The target is a type II toxin-antitoxin system mRNA interferase toxin of the RelE/StbE family, from the Patescibacteria group.

Target sequence, possibly one domain of the protein: MLNIITDTKFKKSFKKKDKFVQNKTIERIRIFRKDPFNILLNNHSLEGEYKGKRSFNITGDYRIIFYYINEDTVCFIDIGTHSELYE

Starting nanobody binder, numbered sequentially along the chain: QVQLQESGGGLVQAGGSLRLSCAASGFTVSKNNMGWYRQAPGKEREFVAAINSDGSTYYADSVKGRFTISRDNAKNTVYLQMNSLKPEDTAVYYCAAVQFSRGGDTEYWGQGTQVTVSS

Predicted complex (target, then binder):
Amino acid sequence: MLNIITDTKFKKSFKKKDKFVQNKTIERIRIFRKDPFNILLNNHSLEGEYKGKRSFNITGDYRIIFYYINEDTVCFIDIGTHSELYE
Amino acid sequence: QVQLQESGGGLVQAGGSLRLSCAASGFTVSKNNMGWYRQAPGKEREFVAAINSDGSTYYADSVKGRFTISRDNAKNTVYLQMNSLKPEDTAVYYCAAVQFSRGGDTEYWGQGTQVTVSS
């Protein structure tokens, strides 16, 4: 299972999401920790301003931005919709 | 109507090889994330391999170096080449696809094909 470290920005963004999104995020994090490349997550490398980072899907347009600290540990940087993360 | 049909399962001796096929209809394999999962009796279904729409491939640690996922876009088919099979690989193997949409994600699953690896 992956170890998760969270950035302060991620914590603040997560707290602002409504309960439905928060609950879906918890569910998707459980999947991610066990099977980070489960096809439901659409885990992929990012380009542009997030080059060197990755994202995986939560529900609808919501995603988590993250990177690997090492083979067993990731850091969650932020969570939001496409427009929230790029605009 | 989306359908996924697995084939190629069977009984094989340890150290042997099998190639599973997943023929898709009702959607395009190259435009979707596709994967293989397996479930042994009394265990939870587990991830085996994925090929994403961009062509990137990913594998569970337990199968890395032994299994290869691929696709043939002309045949709209995804494959799982399984080499150096072990008794621990015995399971029902499922092909899966996910279509992403603004309203949510849709999961499609095949019926499964049995793989049995004897000692």
């Amino acid at each position: 299972m992956l170890n998760i470290i969270t950035d302060t920005k991620f914590k603040k963004s997560f707290k602002k999401k409504d309960k439905f999104v928060q609950n879906k995020t918890i569910e998707r994090i459980r999947i991610f920790r066990k099977d980070p490349f489960n096809i439901l997550l659409n885990n992929h490398s990012l380009e542009g301003e997030y080059k060197g980072k990755r994202s995986f899907n939560i529900t609808g347009d919501y995603r988590i931005i993250f990177y690997y600290i090492n083979e067993d540990t990731v850091c969650f940087i932020d969570i939001g919709t496409h427009s929230e993360l790029y605009e | 109507q989306v359908q996924l049909q697995e084939s190629g399962g069977g009984l094989v001796q340890a150290g042997g090889s099998l190639r599973l096929s997943c023929a898709a209809s009702g959607f395009t394999v190259s435009k979707n994330n596709m994967g293989w999962y397996r479930q042994a009796p009394g265990k939870e279904r587990e991830f085996v391999a994925a090929i994403n729409s961009d062509g990137s491939t990913y594998y569970a640690d337990s199968v890395k170096g032994r299994f290869t996922i691929s696709r043939d876009n002309a045949k709209n088919t995804v494959y799982l080449q399984m080499n150096s099979l072990k008794p621990e690989d015995t399971a029902v193997y499922y092909c899966a696809a996910v279509q992403f949409s603004r309203g949510g994600d849709t999961e499609y699953w095949g019926q499964g094909t049995q793989v049995t690896v004897s000692s």

Every structure described here, and every gain, loss or neutral effect, is computed rather than measured.

## Mutant 1: D105E

Asp105, in the binder's CDR3, forms a salt bridge with target Arg28. The swap to glutamate ranks higher than the starting design and becomes the reference, the best design so far, on which each new mutant is built.

Glu105 keeps the bridge and also rests against target Leu40, while binder Asn33 gains a hydrogen bond to the backbone of target Ile39. The extra methylene probably supplies nonpolar contact without sacrificing the charge pair.

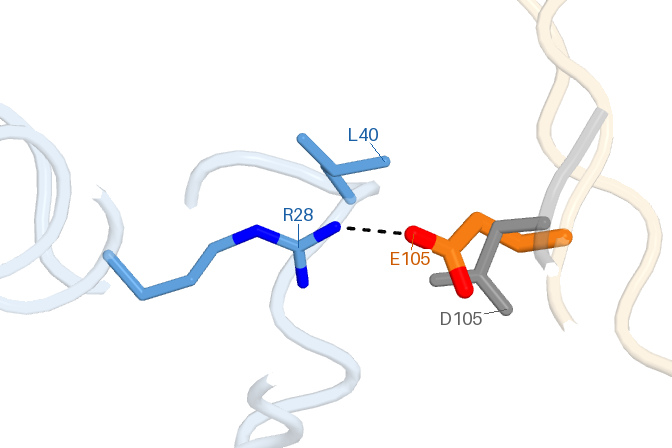
D105E with target Arg28 and Leu40, showing the old side chain in gray, the new one in orange and target residues in blue. Each close-up shows one of several predicted models, with close polar atoms joined by dashes; the text goes by what most predictions agree on, which may be fewer bonds.

## Mutant 2: G35E

Gly35, in CDR1, only grazes target Ile39. Glutamate here is predicted to weaken binding greatly, and the reference stands.

The mutant cannot be placed reliably on the target. A long, charged side chain may not fit so close to the nonpolar isoleucine.

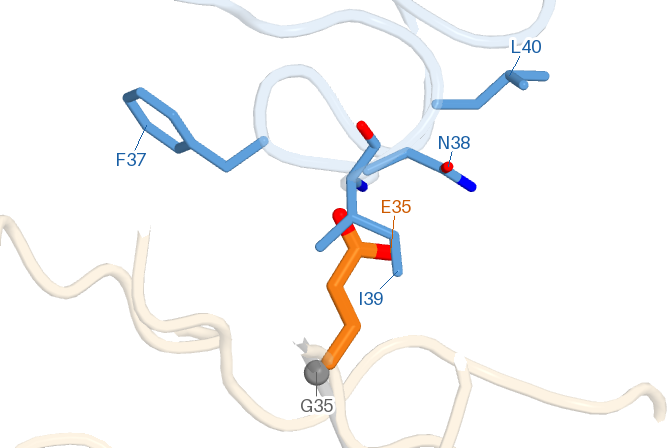
G35E laid onto the reference pose, with target Phe37, Asn38, Ile39 and Leu40.

## Mutant 3: E107L

Glu107 of CDR3 lies against target Leu40. With leucine in its place, the design ranks about level with the reference, and the swap is not kept.

Leu107 touches target Ile39 instead. One nonpolar contact seems to have been traded for another of similar value.

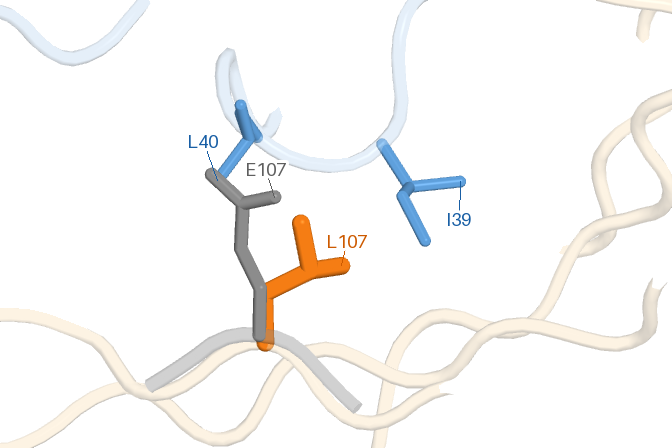
E107L beside target Ile39 and Leu40.

## Mutant 4: Y58S

Tyr58, in CDR2, leans on target Phe37 and hydrogen-bonds to target Arg54. The serine mutant ranks far lower and is dropped.

No dependable binding geometry emerges. Serine retains a hydroxyl, but presumably lacks the reach and broad surface of the ring.

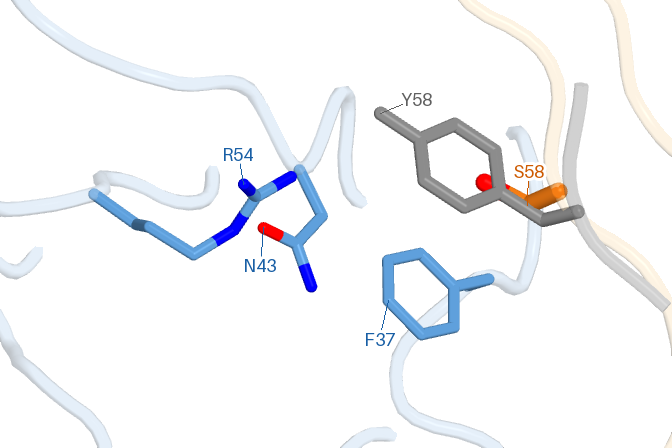
Y58S with target Phe37, Asn43 and Arg54.

## Mutant 5: N33V

Asn33 of CDR1 touches target Ile39 and hydrogen-bonds both to its backbone and to target Asn42. Valine is predicted to weaken binding, so asparagine stays.

Val33 touches both residues but bonds to neither. Binder Tyr37 also loses its hydrogen bond to target Asn38, and binder Glu105 its contact with target Leu40. The amide likely serves polar partners that a hydrocarbon cannot.

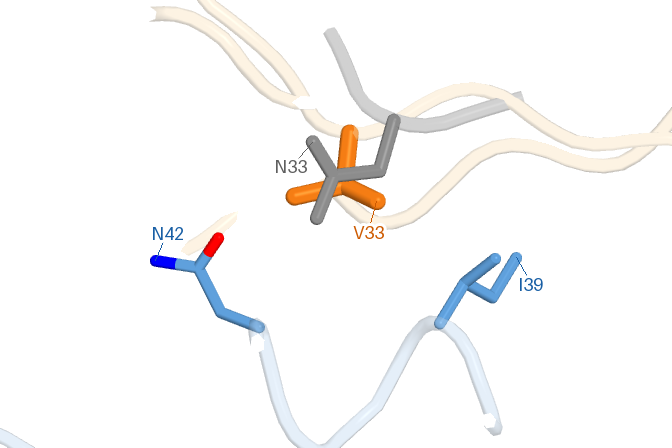
N33V next to target Ile39 and Asn42.

## Mutant 6: A96W

Ala96, at the base of CDR3, makes only faint contact with target Ile39. Tryptophan sends the design far down the ranking and is discarded.

The modelled complex is too uncertain to assign contacts. The bulky indole plausibly crowds a space suited to a methyl group.

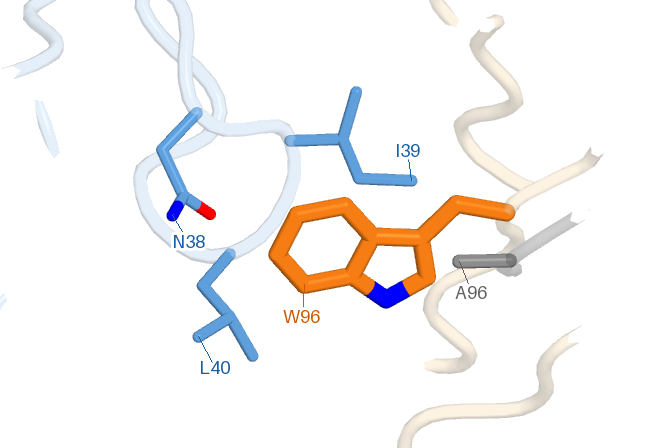
A96W with target Asn38, Ile39 and Leu40.

## Mutant 7: F100Y

Phe100 of CDR3 sits against target Leu40 and Asn42. The tyrosine mutant ranks lower, leaving the reference unchanged.

Tyr100 hydrogen-bonds to the target backbone at Ile39 and Leu40 and touches Asn42 and Asn57, but no longer packs against Leu40. The new bonds may not repay the lost nonpolar contact and the cost of stripping water from the hydroxyl.

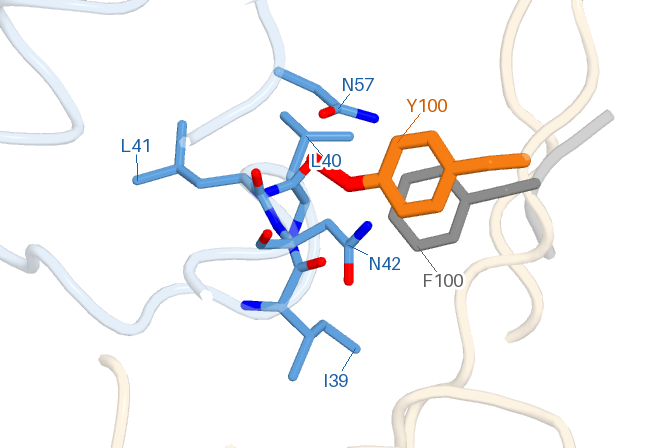
F100Y among target Ile39, Leu40, Asn42 and Asn57.

## Mutant 8: G35K

Lysine replaces binder Gly35, which just brushes target Ile39. Predicted binding weakens sharply, and glycine is retained.

As with glutamate, no trustworthy pose is found. Since opposite charges fare alike, the likely trouble is bulk, or the burial of any charge.

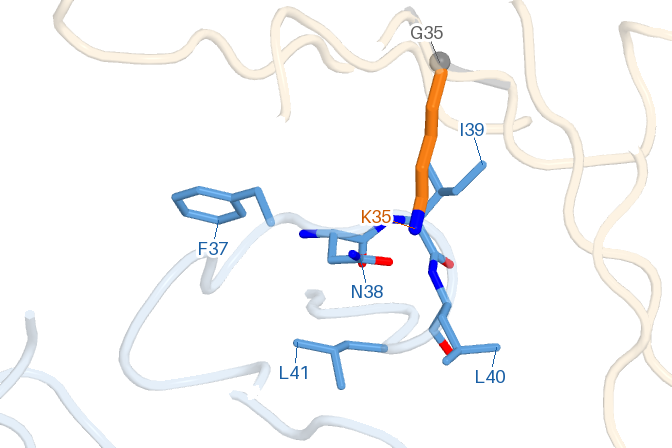
G35K laid onto the reference pose, with target Phe37 through Leu41.

## Mutant 9: N52Y

Asn52, in CDR2, scarcely reaches target Ile39 and Asn43. Tyrosine is predicted to strengthen binding, and N52Y joins D105E in the reference.

Tyr52 lies against target Ile39, Asn42 and Asn43 and hydrogen-bonds to the target backbone at Phe37, Asn38 and Asn43. Binder Phe47 picks up contact with target Asn38, while binder Tyr58 loses its bond to target Arg54. The ring appears to fill a gap and carry its hydroxyl to exposed backbone groups.

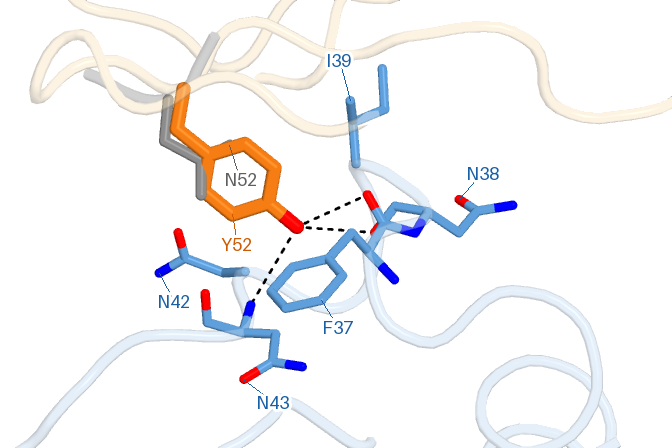
N52Y with target Phe37, Asn38, Ile39, Asn42 and Asn43.

## Mutant 10: Y52R

Arginine replaces the new binder Tyr52, with its packing and backbone bonds between target Phe37 and Asn43. This mutant ranks far lower, so tyrosine remains.

Arg52 keeps only the bond to the backbone of target Asn43. A flexible, charged chain is apparently a poor substitute for the rigid aromatic surface.

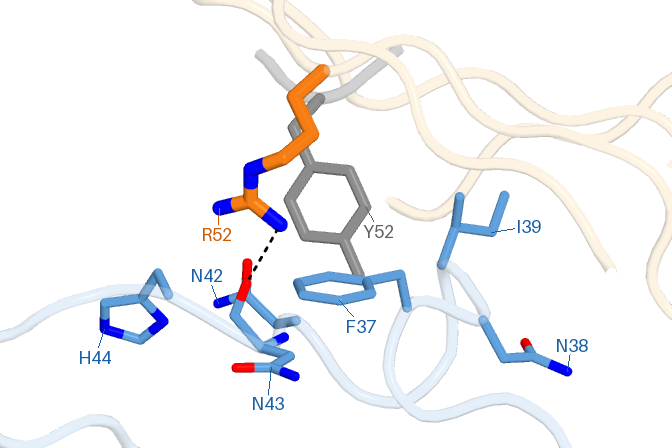
Y52R near target Phe37, Asn38, Ile39, Asn42 and Asn43.

## Mutant 11: Q99E

Gln99 of CDR3 has no lasting contact with the target. Swapping it for glutamate leaves the ranking essentially unchanged, and the reference stands.

Glu99 finds no steady partner either, which probably explains why the added charge matters so little.

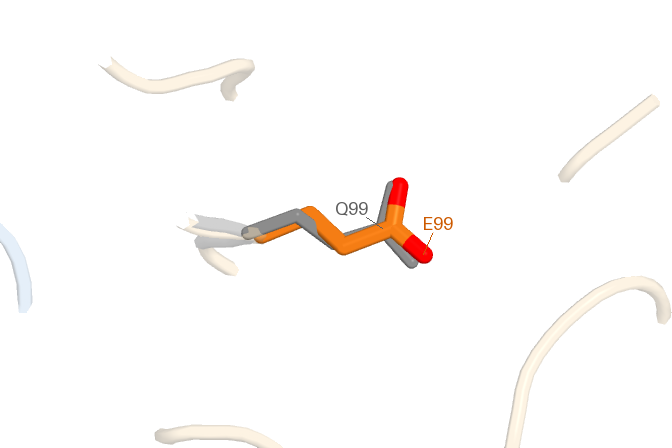
Q99E, with no target residue close enough to draw.

## Mutant 12: G35Y

Binder Gly35, in glancing contact with target Ile39, now becomes tyrosine. The design ranks far below the reference and is set aside.

Tyr35 packs against target Ile39, but binder Asn33 ceases to. Binder Tyr37 loses its packing and hydrogen bond with target Asn38 and bonds to target Asp35 instead. The ring seems to displace its neighbors, pointing to size as the problem shared with glutamate and lysine.

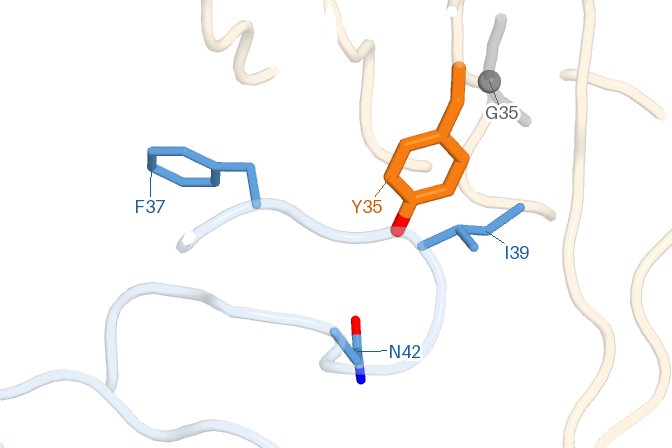
G35Y with target Phe37, Ile39 and Asn42.

## Mutant 13: Y58L

In the current reference, binder Tyr58 touches only target Phe37. A large predicted weakening of binding follows the swap to leucine, which is not adopted.

The mutant's position on the target is unresolved. Because the bond to target Arg54 is already absent, the loss more likely reflects the missing ring.

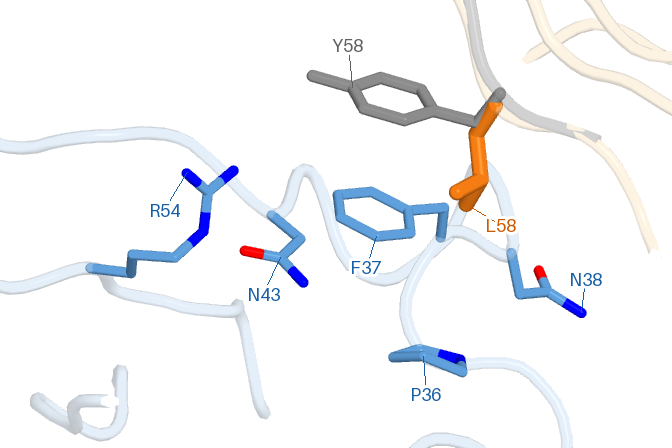
Y58L laid onto the reference pose, with target Phe37, Asn38, Asn43 and Arg54.

## Mutant 14: A96F

Phenylalanine replaces binder Ala96, which hardly meets target Ile39. The mutant ranks far lower, and alanine stays.

Phe96 contacts target Ile39 and Leu40, and binder Ala50 also reaches Ile39. These gains do not explain the result, though crowding would fit both this swap and the tryptophan.

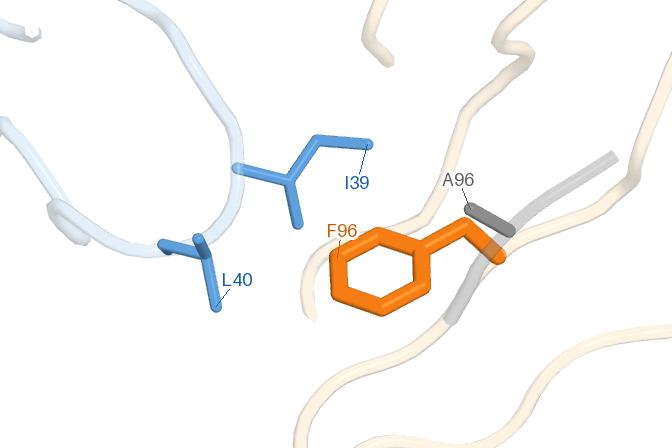
A96F beside target Ile39 and Leu40.

## Mutant 15: Y58V

Binder Tyr58, resting on target Phe37, is swapped for valine. Binding is predicted to weaken greatly, and the reference keeps its tyrosine.

No convincing pose results. Taken together, serine, leucine and valine suggest that neither a hydroxyl nor an aliphatic group replaces the contact between aromatic rings.

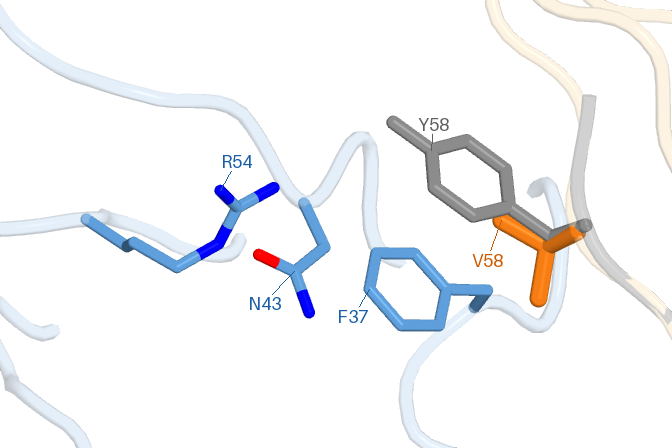
Y58V with target Phe37, Asn43 and Arg54.

## Mutant 16: A97M

Ala97 of CDR3 has only marginal contact with target Ile39. The methionine mutant ranks higher and becomes the reference.

Met97 likewise only grazes Ile39. Binder Asn33 loses its bond to target Asn42, and binder Tyr52 loses contact with that residue and its bond to the backbone of target Asn38. The contacts do not account for the gain; methionine might instead improve packing within the nanobody.

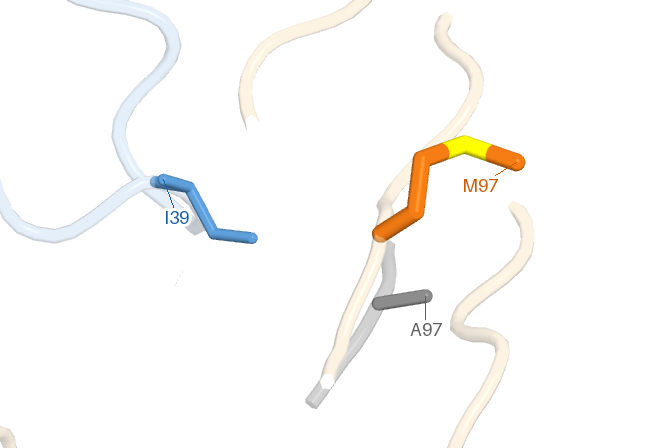
A97M with target Ile39.

## Mutant 17: Y52V

Binder Tyr52 now rests on target Phe37 and hydrogen-bonds to its backbone. With valine there, the design ranks far lower, and the swap is rejected.

Val52 makes no persistent contact with the target. It is probably too short to span the gap, and its side chain cannot hydrogen-bond.

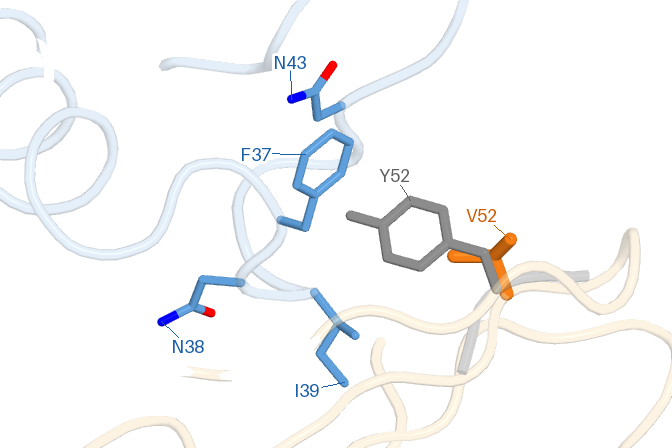
Y52V near target Phe37, Asn38, Ile39 and Asn43.

## What the target favors

The best design is mutant 16, carrying D105E+N52Y+A97M. It ranks far higher than the start, and its interface is predicted with moderate confidence.

Final sequence: QVQLQESGGGLVQAGGSLRLSCAASGFTVSKNNMGWYRQAPGKEREFVAAIYSDGSTYYADSVKGRFTISRDNAKNTVYLQMNSLKPEDTAVYYCAMVQFSRGGETEYWGQGTQVTVSS

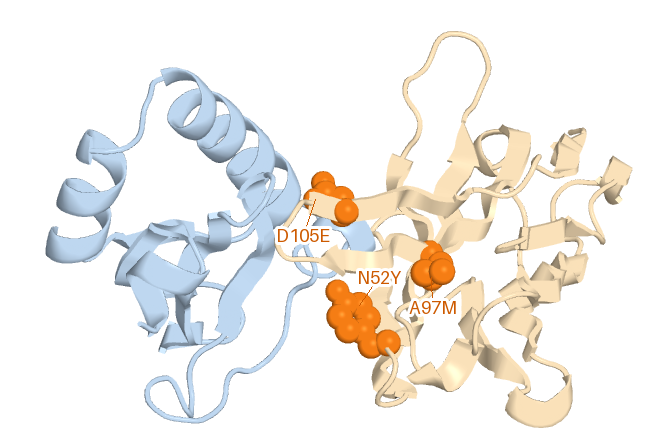
The final complex, with the target in pale blue, the binder in pale orange and the side chains of D105E+N52Y+A97M as orange spheres.

The predictions favor a binder that covers the target's nonpolar Phe37, Ile39 and Leu40 while hydrogen-bonding to the nearby backbone. Tyrosines at binder positions 52 and 58 meet Phe37, and every replacement tried for either tyrosine ranks far lower. Binder Phe100, Val98 and Glu107 cover Leu40, with phenylalanine preferred to tyrosine at 100. The framework's Tyr37 engages target Asn38 and Ile39, and its Phe47 touches target Asp35 and Asn38, although no swap tests either residue.

Elsewhere on the binder, the predictions prefer glutamate to aspartate at 105 for pairing with target Arg28, asparagine to valine at 33, and, for unclear reasons, methionine to alanine at 97. The swaps tried at 99 and 107 make little difference. They disfavor bulk at Gly35 and Ala96, even when it adds contacts, and the loss of the aromatic ring at 52 or 58.